# Design review: an antibody Fv against a putative pre-16S rRNA nuclease

The target was a putative pre-16S rRNA nuclease from Actinomycetes.

Target sequence: MILNNILSIDFGERYLGIAVRTEKTSIPIPINVVDSKNDEPISVVKKYVNEYQIQLIVIGYPIGLNNSKNRMTNLVDQFINELDTLNLEVHKIDERLSSKLFNNNKSDRIDDLSALEILESYLSQNE

Starting Fv, with heavy (HC) and light (LC) chains each numbered sequentially: VH: QVQLVQSGAEVKKPGASVKVSCKAFGYTFTSHYIHWVRQAPGQGLEWVGWINPDTGATNYAQKFQGRVTMTRDTSISTAYMELSRLRSDDTAVYYCARKSGKQLSFGIWGQGTMVTVSS VL: DIQMTQSPSSVSASVGDRVTIACRASESIDKFLNWYQQRPGKAPQLLIYAADNLQSGVPSRFSGSGSGTDFTLTINSLQPEDFATYYCQQYISGSYTFGGGTKLEIK

Structure prediction before any mutation:
Amino acid sequence: MILNNILSIDFGERYLGIAVRTEKTSIPIPINVVDSKNDEPISVVKKYVNEYQIQLIVIGYPIGLNNSKNRMTNLVDQFINELDTLNLEVHKIDERLSSKLFNNNKSDRIDDLSALEILESYLSQNE
Amino acid sequence: QVQLVQSGAEVKKPGASVKVSCKAFGYTFTSHYIHWVRQAPGQGLEWVGWINPDTGATNYAQKFQGRVTMTRDTSISTAYMELSRLRSDDTAVYYCARKSGKQLSFGIWGQGTMVTVSS
Amino acid sequence: DIQMTQSPSSVSASVGDRVTIACRASESIDKFLNWYQQRPGKAPQLLIYAADNLQSGVPSRFSGSGSGTDFTLTINSLQPEDFATYYCQQYISGSYTFGGGTKLEIK
Repeated sequence: MILNNILSIDFGERYLGIAVRTEKTSIPIPINVVDSKNDEPISVVKKYVNEYQIQLIVIGYPIGLNNSKNRMTNLVDQFINELDTLNLEVHKIDERLSSKLFNNNKSDRIDDLSALEILESYLSQNE
Repeated sequence: QVQLVQSGAEVKKPGASVKVSCKAFGYTFTSHYIHWVRQAPGQGLEWVGWINPDTGATNYAQKFQGRVTMTRDTSISTAYMELSRLRSDDTAVYYCARKSGKQLSFGIWGQGTMVTVSS
Repeated sequence: DIQMTQSPSSVSASVGDRVTIACRASESIDKFLNWYQQRPGKAPQLLIYAADNLQSGVPSRFSGSGSGTDFTLTINSLQPEDFATYYCQQYISGSYTFGGGTKLEIK
């Protein structure tokens, strides 16, 4: 069974988490947290797309409980427009839910582990 | 079930434009990219580009840059491909296609739209 | 762009024959190659994905092999419905290129 090469993103205003699952990794792994003060997030994503021969990008999509967009939703939409310049399909993963109900301290999470959760959600729905 | 239904055949003169439609049924239109592939009579398949129906973002094959425009109308689940400044070698069947499920392959195709360019 | 070269461009064969069709990429595409069958006047249909995986409903007389740059589609014991045109297609890293096709005709 061949595995498609997928990169996932947990977008944040300063920190961007990245995870991958590829044929070579066999399982999803967290690979980096990008600090936008030090590096351009799109440039780092492009580097990994080339390194891992990524065929598909998935990104967490923070939409409100009423399906309303907020400031973070708009920032993610802007980043998706940048991602589209990479000529890969970009798929949204809805982030509403249970981890917000049980863990209200997002600062305790490592962003590449959040990207891993997004990737695992995509895989459970699509593989 | 899941299907793509295209507009009817077109006959155009050189220098004109053509706009082909592709209406999606049986799935959430914005959840899958729409790809366009053409085939000249007696010739092979040629990828033209894709559109993301959710954002409207596009990616065109280099050969078609500057002549192709892909759009969509999400209210009627329809994608469009417009090819301008037509030449006789643009005569082809134009297909829309979607990737199927878990595979990154074109498993769902429209029926094709014949575009004939003749003087 | 990655060039995909198919050979032969056409082949004549009889029912019951074994046929092989080759596809070569100008650079490595790993196993990211699809095979499609197209009957006259119809849209292409997926036969094989990821070089060697049969699509659901495809007869076991079809098989694919290869990785990197060199790929093969094999049809064992040809049936009347197998006379069609076959296309390979690469899908590595967001680009898509089809081979020129191989027309399989009745001898």

All structures and binding effects here were computed, not measured.

## 1. HC T55R and K99R

Together, HC T55R and K99R were expected to enhance affinity over the starting design, and this candidate became the reference. In CDR-H2, T55 had only grazed the target's helical I80 and D84, whereas arginine lay against I80 and formed a salt bridge with D84. In CDR-H3, R99 kept the lysine's salt bridge to target E89 but lost its packing. The new contacts suggested position 55 as the source of the gain, although neither change was tested alone.

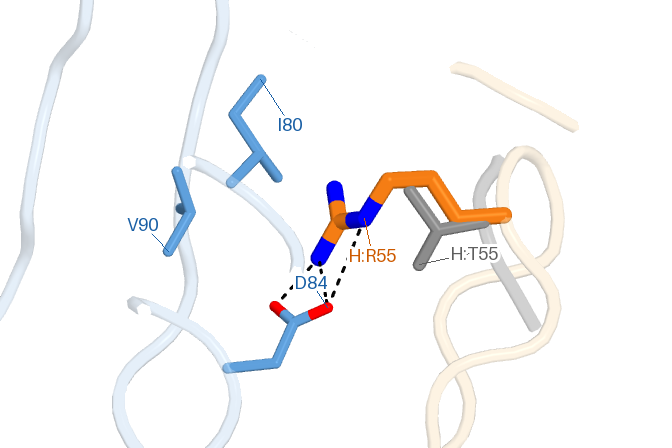
HC T55R with target I80, D84 and V90 (old side chain gray, new one orange, target residues blue). Throughout, dashed lines are the polar contacts of just the one model drawn; the text counts only contacts that most of the models share.

## 2. HC Y33F and A57V, LC Y96W

HC Y33F and A57V with LC Y96W were predicted to destabilize the complex severely. Lacking the hydroxyl, HC F33 still rested on target E89 but lost the hydrogen bond to the target's V90 backbone. The bond from HC H35 to E89 also disappeared. HC V57 remained against target D84, while LC W96 lost the tyrosine's faint contact with E89. The missing hydrogen bonds offered the likeliest explanation.

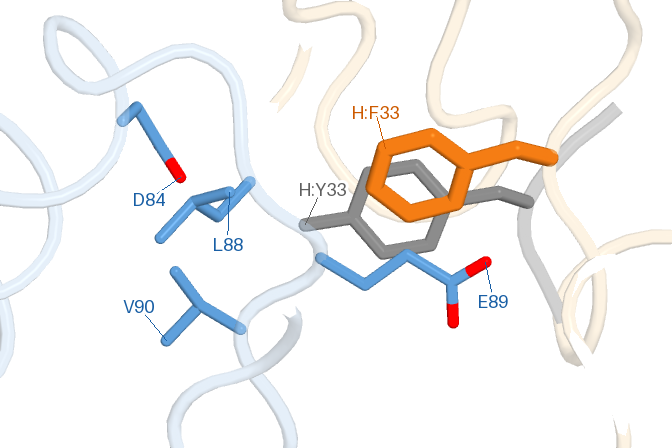
HC Y33F with target D84, L88, E89 and V90.

## 3. HC Y33F, N52G and R55G

Carrying HC Y33F, N52G and R55G, this candidate was far less likely to bind, by the model, and had no reliable pose. The changes removed the hydroxyl bonded to target V90, an asparagine that brushed V90, and the arginine paired with target D84. Two glycines may also have loosened CDR-H2.

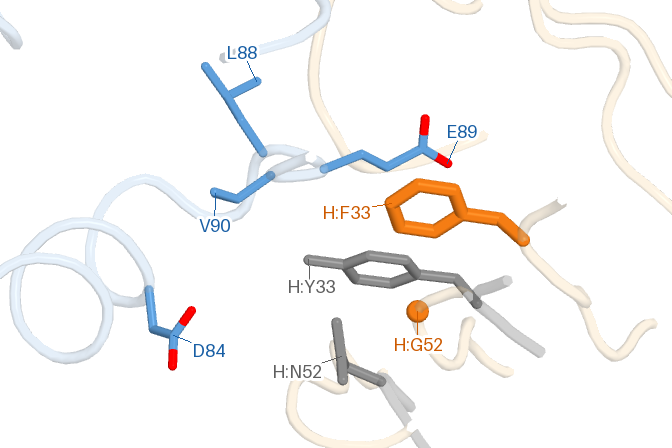
HC Y33F and N52G with target D84, L88, E89 and V90.

## 4. HC A57S and K102D, LC S93L

Combining HC A57S and K102D with LC S93L was predicted to diminish binding. HC S57 retained little of the alanine's contact with target D84. HC D102 left target N126 and gained a backbone hydrogen bond with N4, but brought its negative charge close to E127. LC L93 settled against target Q53, which serine had only skimmed. Repulsion and poorer packing at D84 may have outweighed the gains.

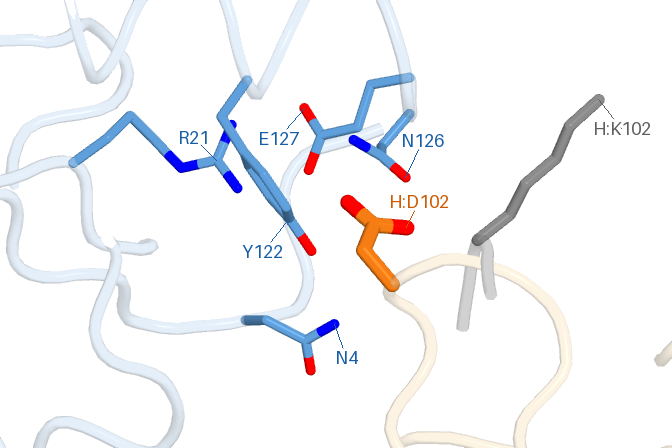
HC K102D with target N4, R21, Y122, N126 and E127.

## 5. HC H32L and K102D, LC I92A

HC H32L and K102D plus LC I92A were expected to leave affinity about the same, so the reference stood. HC position 32 made no lasting contact before or after. HC D102 again formed the backbone bond with target N4, this time staying against N126 with no evident repulsion from E127. LC A92 gave up packing against target Q53, while LC Y91 gained a hydrogen bond to the backbone of target L3. These effects may have cancelled.

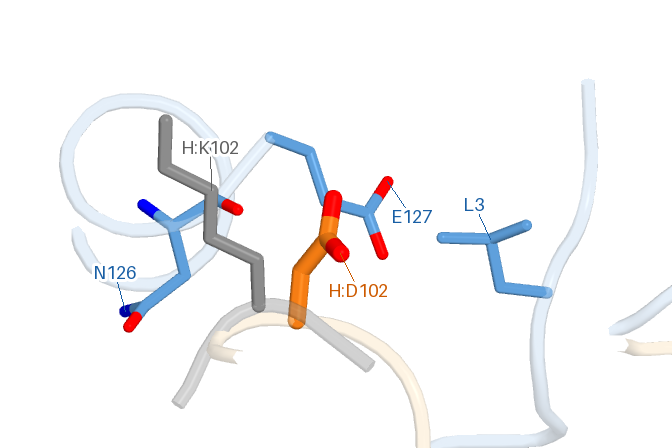
HC K102D with target L3, N126 and E127.

## 6. HC R55N, N59I and R99Y

HC R55N, N59I and R99Y were expected to reduce affinity sharply. In the reference, the arginines had paired with target D84 and E89, and HC N59 had rested on target N87. The candidate could not be placed with confidence, plausibly because both acids had lost their positive partners.

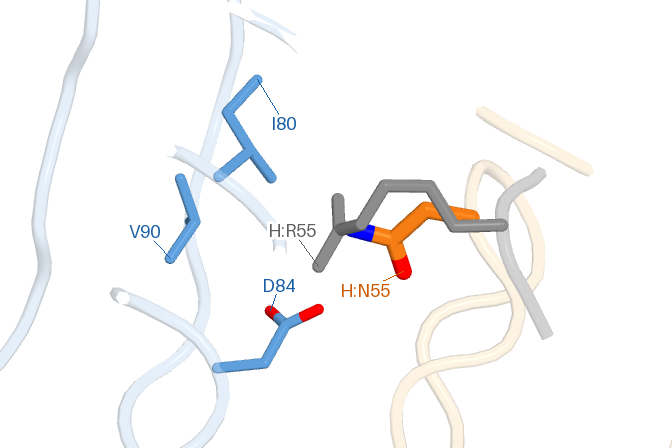
HC R55N overlaid on the reference pose, with target I80, D84 and V90.

## 7. HC W50D and N52F, LC N53V

By the model, HC W50D and N52F with LC N53V made the Fv much less likely to bind. HC W50 had covered target N87, whereas both asparagines had made only marginal contacts. No dependable pose emerged, but trading a broad aromatic ring for a small acid near the target's acidic residues may have been costly.

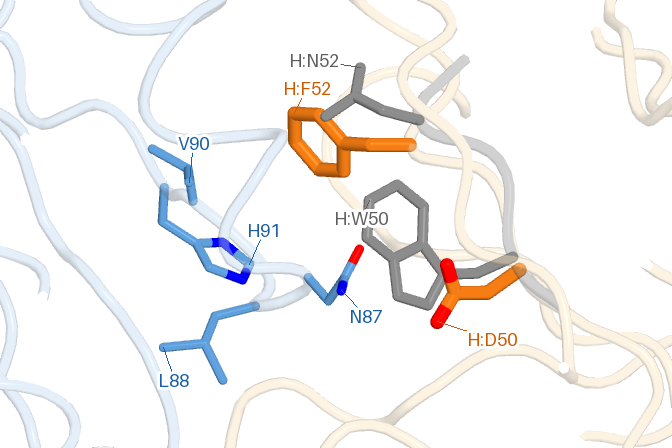
HC W50D and N52F overlaid on the reference pose, with target N87, L88, V90 and H91.

## 8. HC G101D and L104M, LC K31S

HC G101D and L104M with LC K31S were predicted to boost binding, and all three were carried into the new reference. HC D101 just reached target N126, where glycine had made no steady contact. HC M104 stayed against target N4 and shifted from Q55 to L56, a hydrophobic strand residue suited to a flexible nonpolar side chain. LC S31 sat more closely against target I2 than lysine had. Improved packing was a plausible cause, though no single change could be credited.

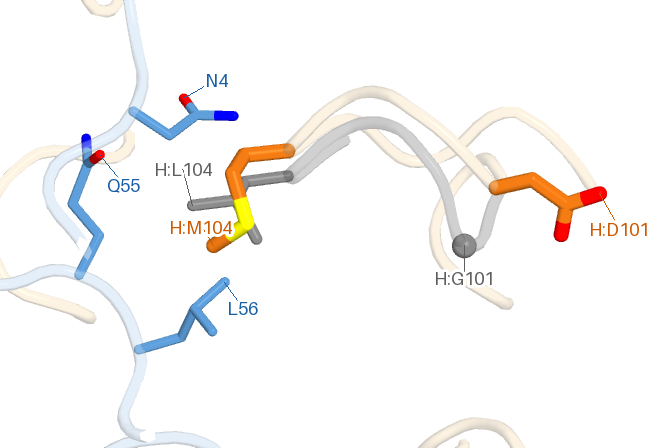
HC L104M and G101D with target N4, Q55 and L56.

## 9. HC W50Q, LC F32Y and G94E

HC W50Q with LC F32Y and G94E was predicted to destabilize the complex greatly, leaving its pose uncertain. Previously, HC W50 had lain against target N87 and LC F32 against target I2 and Q55. LC G94 had skimmed target Q55, N87 and L88, where glutamate might have lacked room. This second setback after replacing HC W50 suggested that its ring mattered.

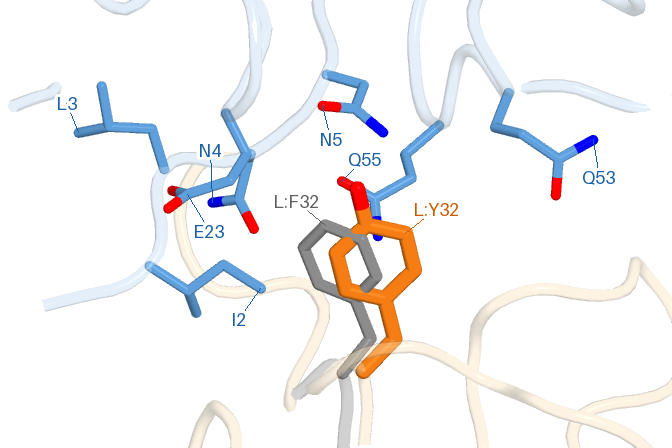
LC F32Y overlaid on the reference pose, with target residues including I2, N5 and Q55.

## 10. HC Y33Q, LC F32T and S93Y

With HC Y33Q and LC F32T and S93Y, the candidate was far less likely to bind, according to the model. Its contacts could not be assigned reliably. HC Y33 had packed against target E89 and H91 while bonding to the V90 backbone, a combination glutamine probably could not reproduce. The LC changes removed a ring beside target I2 and added bulk near Q53, with unresolved effects.

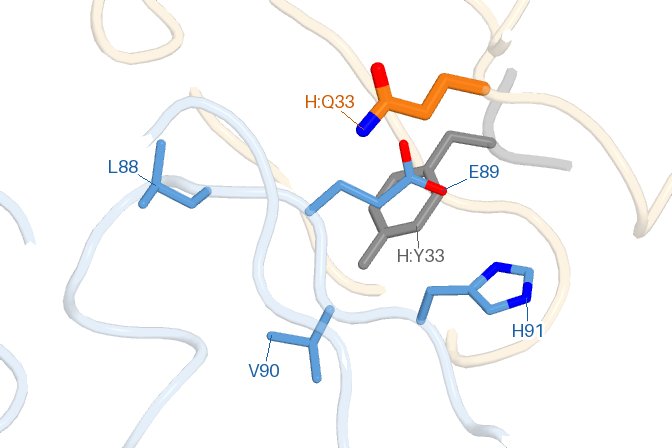
HC Y33Q with target L88, E89, V90 and H91.

## 11. HC R55T and M104L, LC S31K

HC R55T and M104L with LC S31K, all returns to starting residues, were expected to reduce affinity. HC T55 lost the arginine's salt bridge to target D84, its packing against I80 and a hydrogen bond to the V90 backbone. HC L104 and LC K31 kept their predecessors' contacts. HC Y33 and W50 gained contacts with target D84, but Y33 left target H91 and LC F32 left target I2. The pattern pointed to HC position 55 without isolating it.

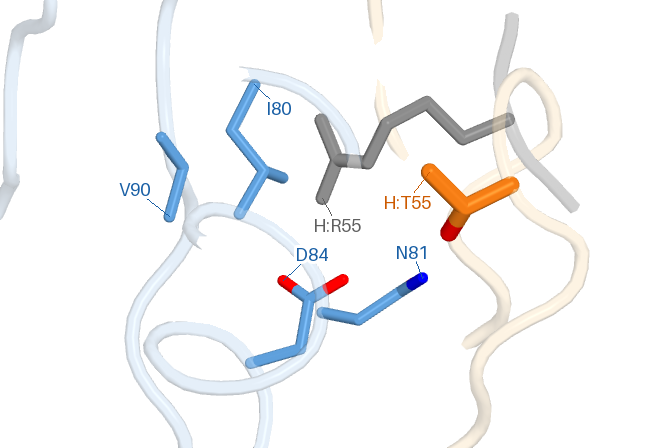
HC R55T with target I80, N81, D84 and V90.

## 12. HC R55H and M104G, LC N53S

The set of HC R55H, HC M104G and LC N53S was predicted to diminish binding. HC H55 hydrogen-bonded to target D84 but lacked the arginine's salt bridge and its reach to I80 and V90. HC G104 surrendered packing against target N4 and L56. LC S53 settled against target M1, and LC S31 traded target I2 for a hydrogen bond to E23, which also lay near the like-charged LC D30. The shorter HC side chains probably cost more than the new contacts returned.

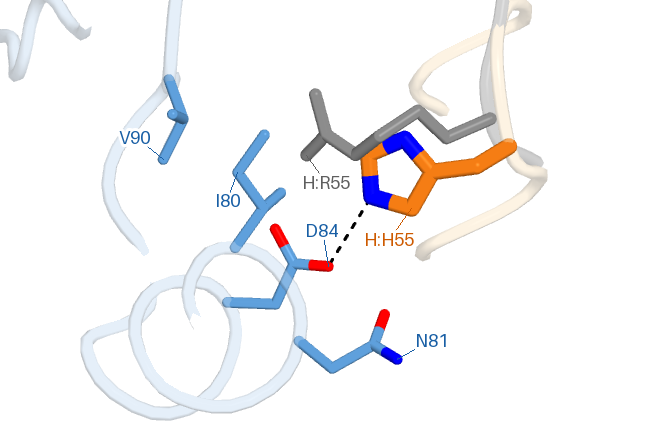
HC R55H with target I80, N81, D84 and V90.

## 13. HC R99H and K102R, LC F32A

HC R99H and K102R with LC F32A were predicted to stabilize the complex, making this candidate the reference. HC H99 replaced the salt bridge to target E89 with a hydrogen bond and packing. Where lysine had hardly reached target N126 and E127, HC R102 lay against Y122 and Q125 and bonded to their backbones, as arginine's multiple donors allow. HC D101 also gained packing against target L56 and H91 and a hydrogen bond to Y122.

LC A32 lost most of the ring's contact with target I2 and Q55, LC S31 left I2, and LC Y91 lost its backbone bond to Q55. Closer engagement by CDR-H3 apparently outweighed these losses.

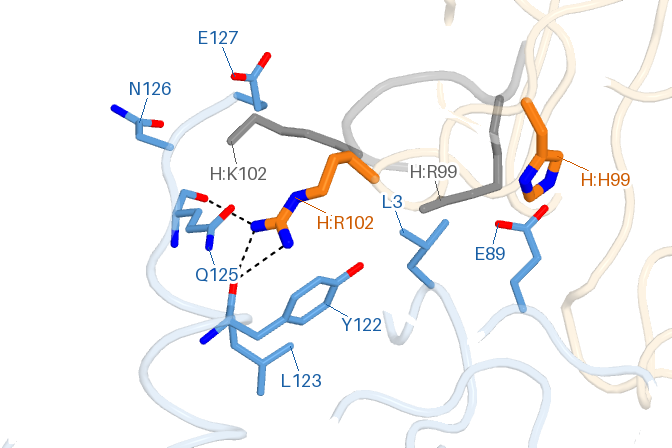
HC K102R and R99H with target residues including E89, Y122 and Q125.

## 14. HC Y33R and Q103W

HC Y33R and Q103W were expected to reduce affinity drastically, and no trustworthy pose was found. Arginine might have seemed a natural partner for target E89, but it replaced the tyrosine that fitted against E89 and H91 and bonded to V90. HC Q103 had only brushed target L3, so crowding by tryptophan was another possibility.

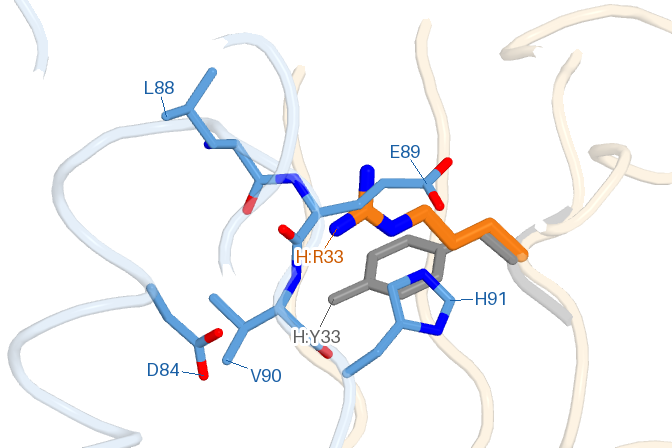
HC Y33R overlaid on the reference pose, with target D84, L88, E89, V90 and H91.

## What the predictions favored

Candidate 13 was the best overall and was predicted to bind far better than the starting Fv. It carried HC T55R, K99H, G101D, K102R and L104M, plus LC K31S and F32A.

Final Fv: VH: QVQLVQSGAEVKKPGASVKVSCKAFGYTFTSHYIHWVRQAPGQGLEWVGWINPDRGATNYAQKFQGRVTMTRDTSISTAYMELSRLRSDDTAVYYCARHSDRQMSFGIWGQGTMVTVSS VL: DIQMTQSPSSVSASVGDRVTIACRASESIDSALNWYQQRPGKAPQLLIYAADNLQSGVPSRFSGSGSGTDFTLTINSLQPEDFATYYCQQYISGSYTFGGGTKLEIK

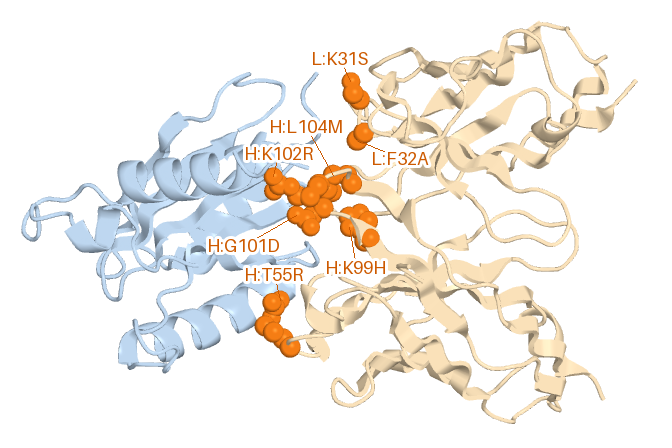
The final complex, with the target pale blue, the binder pale orange and side chains that differ from the start as orange spheres.

The predictions favored an HC-led interface around the target's E89 and V90–K92 strand. HC Y33 supplied both a ring and a hydroxyl, HC H35 and a histidine or arginine at HC 99 engaged E89, and HC D54 paired with K92. Nearby, HC W50 and N59 covered target N87, while the long, positive HC R55 spanned target I80 and D84. In CDR-H3, the preferred combination was D101 and R102 for hydrogen bonds around target Y122 and Q125, with M104 for packing near target L3 and N4. LC contacts appeared more adaptable, since the F32 ring could be given up in the best design.

Because changes always came in groups, these preferences remained inferences. The predictions argued against replacing HC Y33 or W50, shortening HC R55, stripping HC 104 to glycine, or bringing an acid close to target E127.